Editing a nanobody against cephalosporin hydroxylase

The target was cephalosporin hydroxylase from Polynucleobacter, possibly a single domain of it: MIEIGIFNGGSLKMWKDYFGSMATIVGVDINPGCKKYEEPGIEVVIGDQADPKFLQELSKQYPKFAVVIDDGGHRMEQQITTLEGLYAPLRDDGVYLCEDTHTSYMPAFGGGHLKTGTFIEYSKKLIDQLNAFHVEESPSLSKNYFTQATDSIHFYDSVVVIEKKSRIQPNQVVYGNQADFTYVAPSLSGKSP

The starting nanobody, numbered sequentially along its chain, was: QVQLQESGGGLVQAGDSLRLSCTTSGSSIIPLVMGWFRQAPGEEREFGASISIFDRPYYADSVKGRFTISRDNAKNTVYLQMNSLKAEDTAVYYCAAATPVSMEDEDYFAYWGQGTQVTVSS

The predicted pose of the binder on its target:
């Protein structure tokens, strides 16, 4: 698993105890001083969660991670960039969690009620995107990667949880006036045999 | 094996608009970051625009406000709408794709089209 934001390392030890000795716990922080929290079963990577290049290199180093927890800097660009950078590399059955989403309402973090570019306003649009298989005609909403990779979004007080599951266009058969919907499974990347 | 084909290039006058298209075969564009790069004669290839798997666009400062990137996942096509064209926009325009995260750095784009010429006369 990967957790952004180490602070005092207490949550990393909790996750190690929860997942057991066979799990790899990766803590990420921009503060080089967080390296001191490394121990057997806990790895620490120093980098900027708002840097897409860092996130790409992180996902290469730790492929197929099952859980991402963003408890980092809580700024709008940090929360959005981390989600966009780690969601595709996250396992197809993985879980993404963003903590302290109440900062979307706080000017000090780039927030504001109904302000465009906040993580909460970004997350609200994902509700529509989750449902995009059902859109018949809209110039502003069509299915994308999120539509095909996401099972559910959960909004809690100051927390957003997103659960992945590979999804396909629903098939439908109607007697009398039968409709035959073309079923297309999305290709997730690159190479055919 | 993602294969990219650009179209819609040509000769236009300064101030005109042009729309480039890039059609993908061999795979869906849905899991791909899609981008447009350009190379003027005698210059290095430079970033123009890209669009994330979440449909967020990114632009070079030189084209911001004039160019609009979009994608039609159902048609496996990415577009670059170029408005208020200038002579300095004259270049070969390349469509490119990446399998994750990188939005602007060509080193992270693994798949490239052949390019389409755009010429803007004064």
């Amino acid at each position: 698993m990967i957790e952004i934001g180490i602070f005092n390392g207490g949550s990393l030890k909790m996750w190690k105890d929860y997942f057991g000795s066979m799990a790899t716990i990766v803590g990420v922080d921009i503060n080089p001083g967080c390296k001191k929290y490394e121990e057997p079963g806990i790895e620490v990577v120093i980098g900027d969660q708002a840097d897409p290049k860092f996130l790409q290199e992180l996902s290469k180093q730790y492929p197929k991670f099952a859980v991402v927890i963003d408890d980092g800097g809580h700024r709008m660009e940090q929360q959005i960039t981390t989600l966009e950078g780690l969601y595709a590399p996250l396992r197809d059955d993985g879980v993404y969690l963003c903590e302290d989403t109440h900062t979307s309402y706080m000017p000090a973090f780039g927030g504001g009620h109904l302000k465009t570019g906040t993580f909460i306003e970004y997350s609200k649009k994902l509700i529509d995107q989750l449902n995009a298989f059902h859109v018949e005609e809209s110039p502003s909403l069509s299915k994308n990667y999120f539509t095909q990779a996401t099972d559910s979004i959960h909004f809690y007080d100051s927390v957003v949880v997103i659960e992945k599951k590979s999804r396909i266009q629903p098939n439908q058969v109607v007697y009398g006036n039968q409709a035959d919907f073309t079923y297309v499974a999305p290709s997730l990347s690159g190479k055919s045999p | 094996q993602v294969q990219l084909q650009e179209s819609g290039g040509g000769l236009v006058q300064a101030g005109d608009s042009l729309r480039l298209s890039c059609t993908t075969s061999g795979s869906s564009i849905i899991p791909l970051v899609m981008g447009w790069f350009r190379q003027a004669p005698g210059e290095e290839r430079e970033f123009g625009a890209s669009i994330s798997i979440f449909d967020r666009p990114y632009y070079a400062d030189s084209v911001k406000g004039r160019f609009t990137i979009s994608r039609d996942n159902a048609k496996n096509t990415v577009y670059l709408q170029m408005n208020s064209l200038k002579a300095e926009d004259t270049a070969v325009y390349y469509c490119a794709a990446a399998t994750p995260v990188s939005m602007e750095d060509e080193d992270y784009f693994a798949y490239w089209g052949q390019g389409t010429q755009v010429t803007v006369s004064s």

Every structure and outcome here is a computed prediction, and none was measured in a lab.

The first mutant was V101→P in CDR3, and predicted binding was stronger. Valine had rested against the target's helical residues Q56 and G85; proline kept these and added L55. Its ring restricts the backbone, so it may have held the loop in a shape that suited this patch. Although the binder's R56 lost its salt bridge to the target's E84, this became the working design.

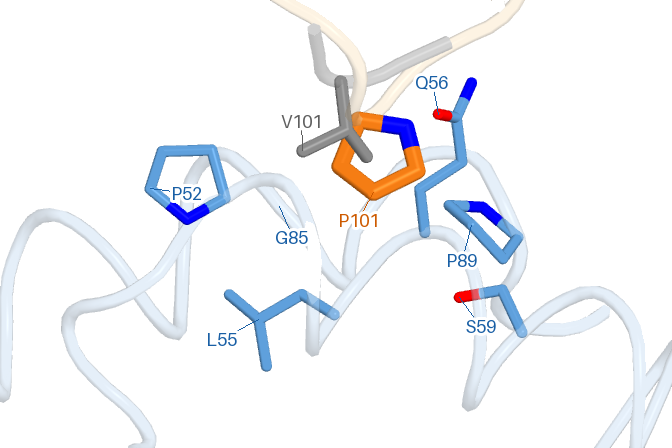
V101→P near target L55, Q56 and G85, with the old side chain gray, the new one orange and target residues blue. These views use one predicted model apiece and draw its polar contacts as dashes; some don't hold up in repeat predictions, and the text doesn't count them.

F54→L in CDR2 was predicted to be advantageous and was kept. Phenylalanine had touched target E84, Y87 and F146, and leucine gave up Y87. A smaller hydrophobic group may have let the binder settle differently, since in CDR3 its P101 reached target P52 while its Y108 left target K60.

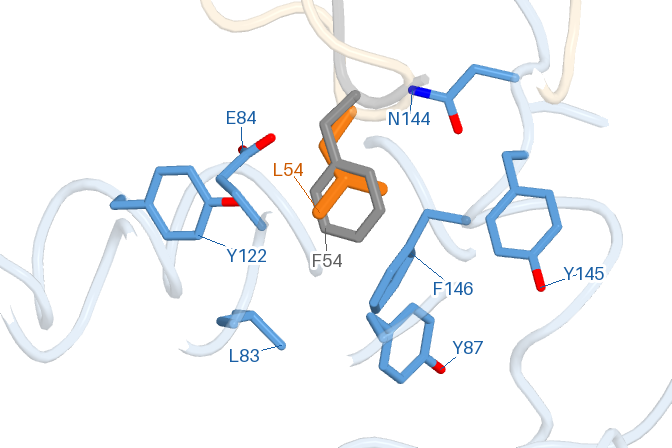
F54→L beside target E84, Y87 and F146.

A110→D in CDR3 was predicted to be tolerated, with no real change. Neither side chain had a lasting target contact, so the new charge had no evident partner. The binder's I30 gained target N144 and its P101 lost target P52. The working design kept alanine.

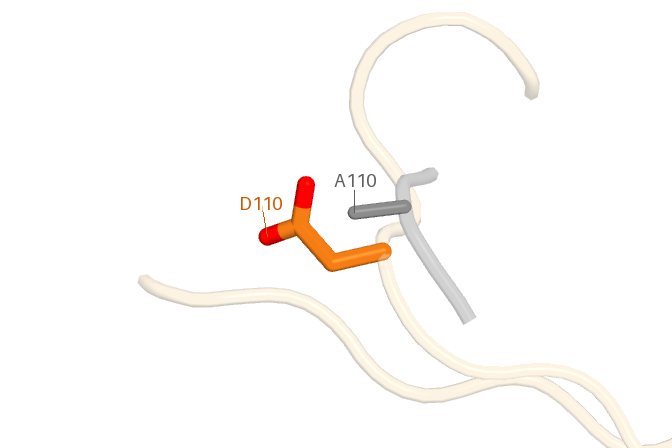
A110→D, with no target residue close enough to draw.

With P101→I, predicted binding was weaker, and proline stayed. It had been nestled among target P52, L55, Q56 and G85, whereas isoleucine reached only Q56. Apparently a bigger hydrophobic side chain could not substitute for the ring's shape.

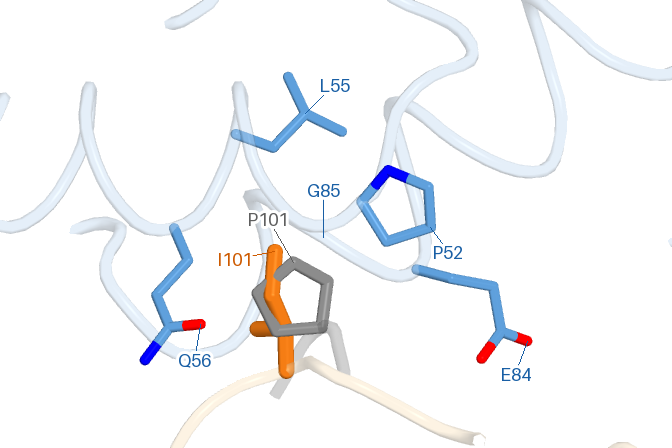
P101→I near target P52, L55, Q56 and G85.

The R56→A mutant in CDR2 was expected to be a weaker binder and was dropped. Arginine had lain against target I80, E84 and Y122, while alanine only grazed the last two. Arginine's long carbon stem can pack as well as carry a charge, and a methyl group probably lacked the reach.

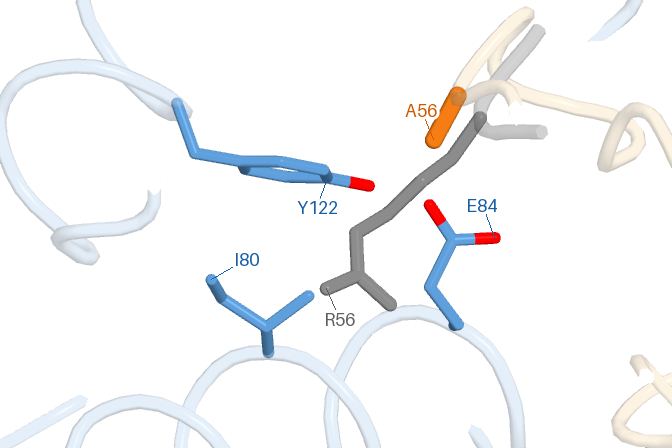
R56→A facing target I80, E84 and Y122.

I53→L, also in CDR2, was predicted to be damaging, so isoleucine remained. Both isomers contacted target Y145, but the binder's I30 in CDR1 lost target Q148. Moving the side chain's branch point may have nudged the neighboring loop.

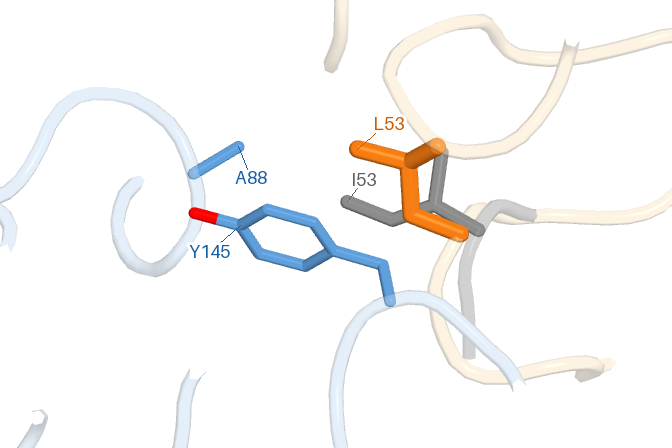
I53→L next to target A88 and Y145.

Predicted binding was stronger with Y108→L in CDR3, which joined the working design. Tyrosine had leaned on target K53 and Q56, and leucine leaned on P52 and K53 instead. A compact aliphatic group plausibly fitted better against the proline ring and the lysine's carbon chain.

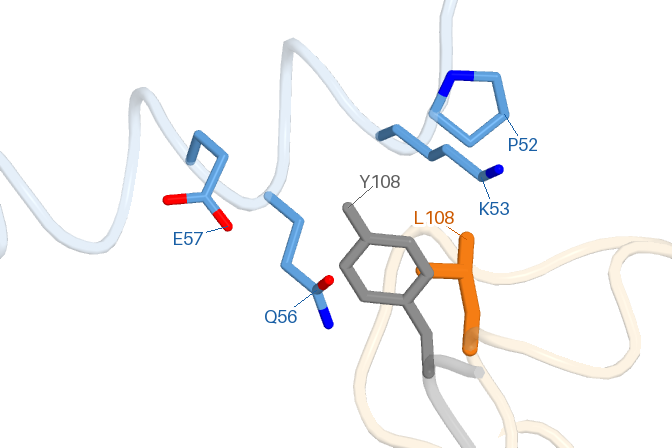
Y108→L near target P52, K53 and Q56.

S52→R in CDR2 made predicted binding much weaker and was discarded. Serine had hydrogen-bonded to target E84. Arginine might seem a natural partner for glutamate, but the mutant could not be placed reliably on the target, leaving no contacts to interpret. A site suited to a short hydroxyl may have had no room for it.

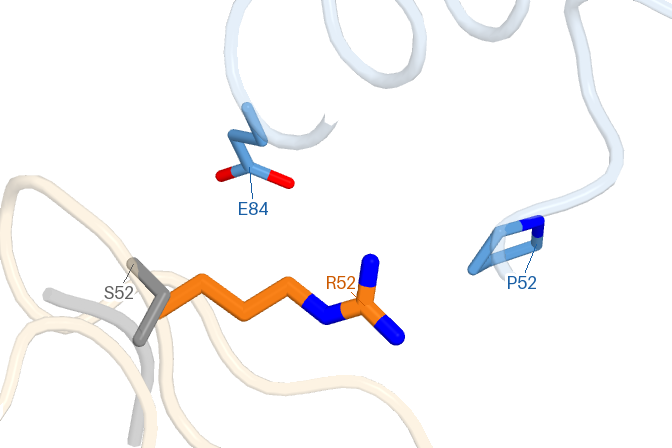
S52→R with target P52 and E84.

P101→V, which restored the starting residue, was predicted to be very damaging. Valine held target Q56 and G85 but let go of P52 and L55, and a new salt bridge from the binder's R56 to target E77 did not compensate. Proline was retained. Both branched alternatives had now covered less of this patch, supporting the idea that the ring's shape mattered.

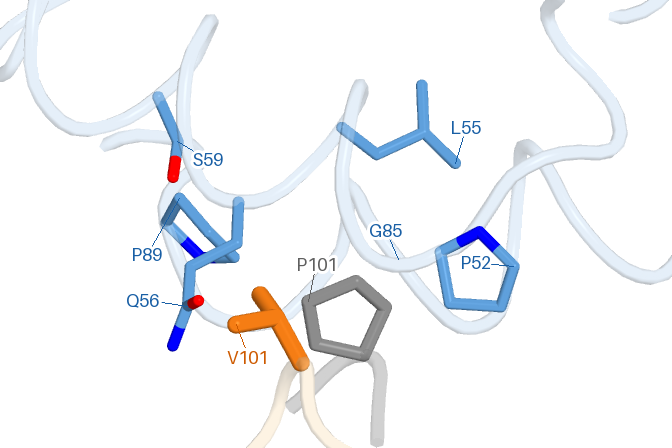
P101→V near target P52, L55, Q56 and G85.

The CDR2 mutant I53→M + L54→W was expected to be a much weaker binder and was set aside. Methionine kept target Y145 and added A88, while tryptophan added Y87 and Y122 to leucine's contacts. The binder's I30 also gained target N144, and its R56 formed a salt bridge with target E84. However, the hydrogen bonds from binder S52 to target E84 and from binder D55 to target N144 disappeared. Extra bulk may have displaced these polar anchors, though neither edit could be blamed individually.

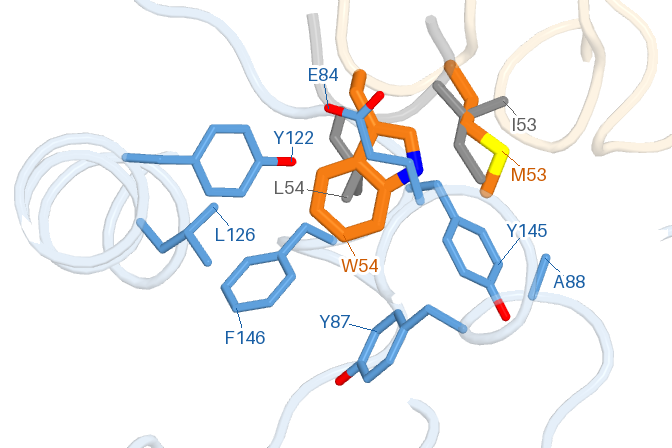
I53→M + L54→W among target E84, Y87, A88, Y122, Y145 and F146.

For S52→M, predicted binding was weaker, and serine stayed. Methionine touched target E84 but could not replace the hydrogen bond. The binder's L54 and M103 also lost contact with E84, although its R56 paired with target E77. As with arginine, a long side chain seemed a poor replacement for the small donor.

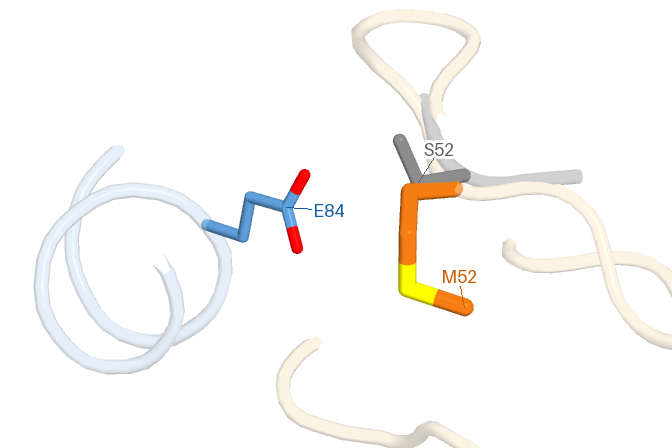
S52→M beside target E84.

P100→T in CDR3 was predicted to be highly damaging and was not kept. Proline had only brushed target E84 and A88, whereas threonine packed against target Q56 and hydrogen-bonded to it. Meanwhile, binder P101 lost target L55, and binder I30 lost target Y145 and Q148, with binder P31 touching Y145 instead. This suggested that P100 mattered mainly for loop shape.

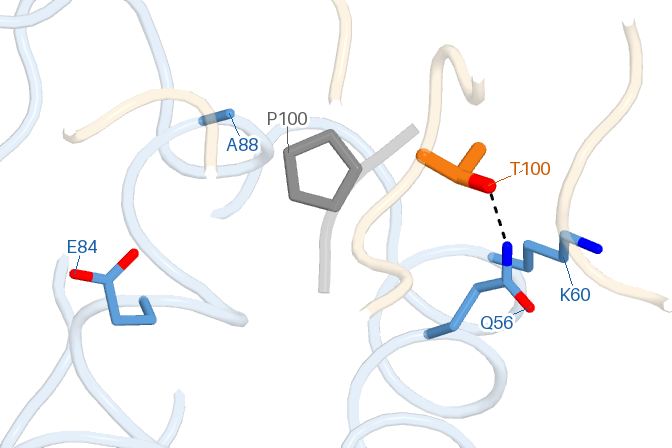
P100→T near target Q56, E84 and A88.

S52→G + Y58→F in CDR2 gave weaker predicted binding, leaving the working design unchanged. Each edit removed a hydroxyl. Glycine hardly reached target E84, phenylalanine lost tyrosine's faint contact with it, and binder M103 came away from it too. Losing serine's hydrogen bond was a likely cause, consistent with the other edits there, but the pair was not separated.

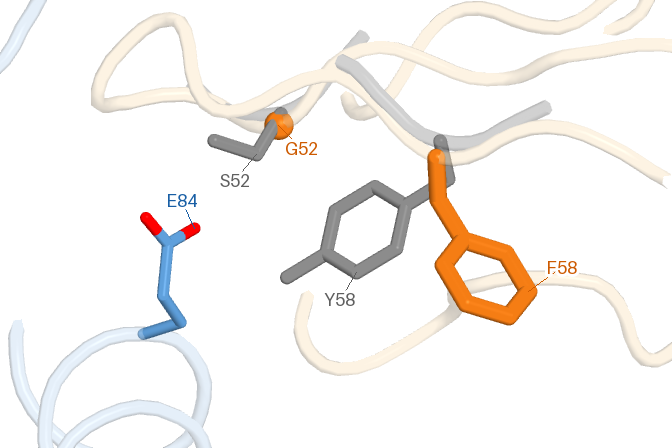
S52→G + Y58→F around target E84.

The CDR3 mutant S102→G + M103→L was expected to be a stronger binder, and both edits were carried forward. Position 102 had no stable target contact before or after. Methionine had packed against target P52 and E84, while leucine merely skimmed P52, so the contacts did not explain the gain. Glycine might have eased the turn after the two prolines, but neither edit was tested alone.

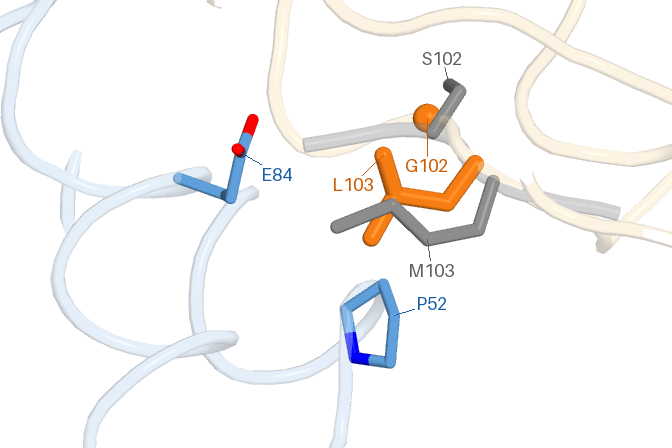
S102→G + M103→L near target P52 and E84.

P31→L in CDR1 left predicted binding essentially unchanged and was not adopted. Leucine reached target Y145, where proline had made no regular contact. Binder I30 gained target N144 and binder T99 hydrogen-bonded to target Q56, but binder P101 lost Q56 and binder D107 lost its salt bridge to target K53. The gains and losses may have canceled.

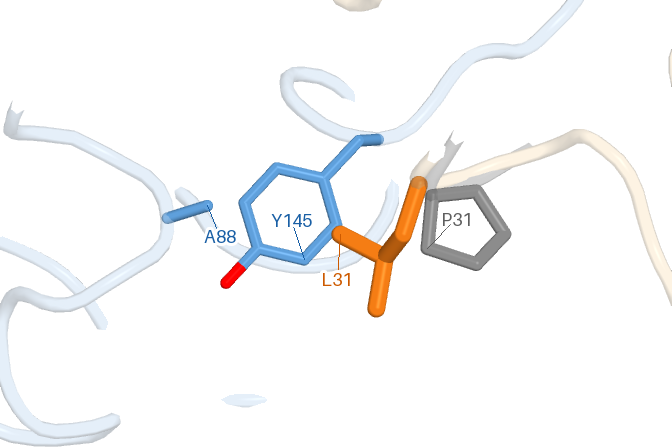
P31→L next to target A88 and Y145.

With P100→T + A110→D, predicted binding was far weaker, and both edits were dropped. Threonine traded proline's contact with target A88 for a hydrogen bond to target Q56, while position 110 stayed clear of the target. The binder's I30, P101 and D107 lost target Y145, L55 and K53, respectively, despite new contacts from its P31 and I53. The earlier single edits pointed to threonine as the likely cause.

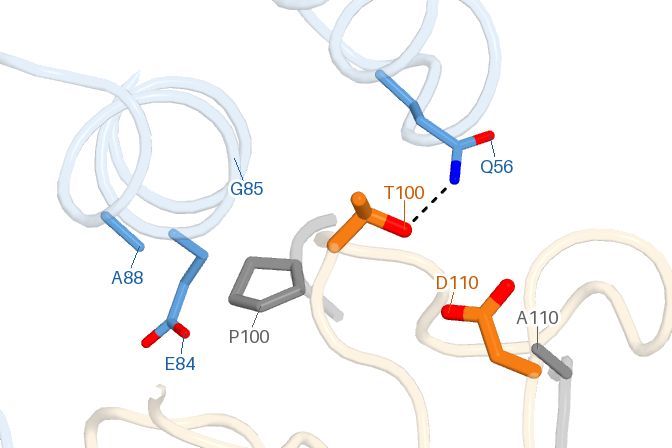
P100→T + A110→D, with target Q56, E84, G85 and A88.

The reversal L54→F was predicted to be damaging, so leucine remained. Phenylalanine kept target E84 and F146 and added L83, Y87 and Y122. The binder's R56 and Y58 also engaged target E84, but its D107 lost the salt bridge to target K53. An aromatic ring here may have shifted the binder at CDR3's expense, and the broader contact again failed to help.

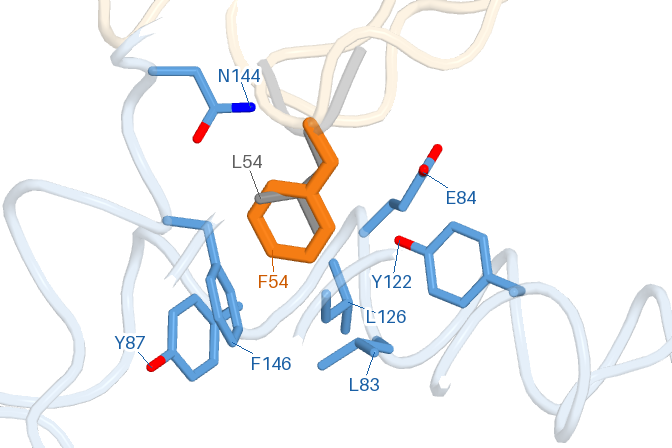
L54→F among target L83, E84, Y87, Y122 and F146.

P100→T alone, on the updated working design, was expected to give a far weaker binder and was rejected. Threonine again left target A88 for Q56, this time without a hydrogen bond. Binder P31 and framework residue N73 gained contacts, but I30, P101 and D107 lost the same target partners as in the paired mutant. A110→D was therefore not needed for the drop, and proline's backbone constraint remained the likeliest explanation.

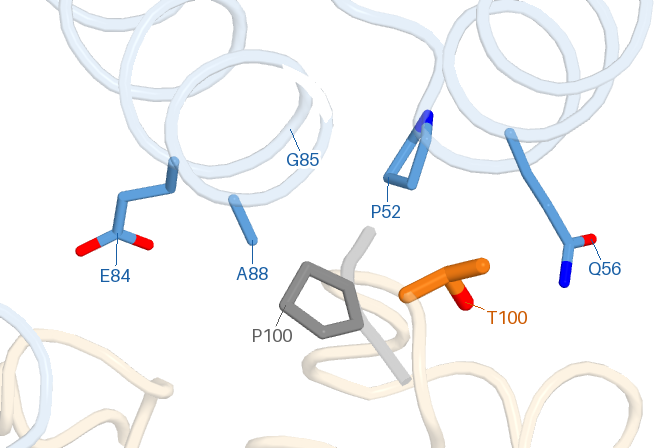
P100→T near target P52, Q56, E84 and A88.

The best design overall carried F54→L + V101→P + S102→G + M103→L + Y108→L. Its predicted binding was much stronger than the starting nanobody's, and its interface was modeled with confidence.

Its sequence was: QVQLQESGGGLVQAGDSLRLSCTTSGSSIIPLVMGWFRQAPGEEREFGASISILDRPYYADSVKGRFTISRDNAKNTVYLQMNSLKAEDTAVYYCAAATPPGLEDEDLFAYWGQGTQVTVSS

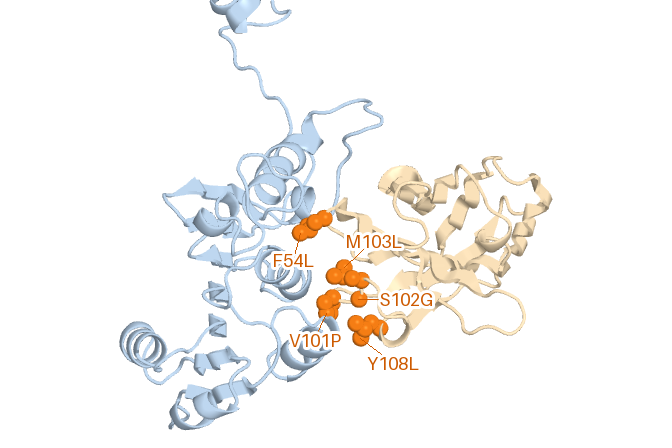
The final complex, with the target pale blue, the binder pale orange and side chains that differ from the start as orange spheres.

For this target, the predictions favored a shaped CDR3 with compact nonpolar side chains: binder P100 by target A88, P101 against target P52, L55, Q56 and G85, and L108 against target P52 and K53. G102 and L103 were favored as a pair. In CDR2, they favored a small hydrogen-bond donor at 52 for target E84, isoleucine at 53 against target Y145, leucine at 54 against target E84 and F146, and a long arginine at 56 reaching target E77, I80 and Y122.

Other modeled contacts were never edited directly. Binder D105 and D107 paired with target K53, D55 hydrogen-bonded to target N144, N73 bonded to the backbone of target K143, and I30 lay against target Y145 and Q148.

The predictions disfavored replacing either CDR3 proline, putting long side chains at binder position 52 or aromatic ones at 54, and trimming R56. Extra contact at the edited residue was a poor guide when it cost contacts elsewhere in the interface.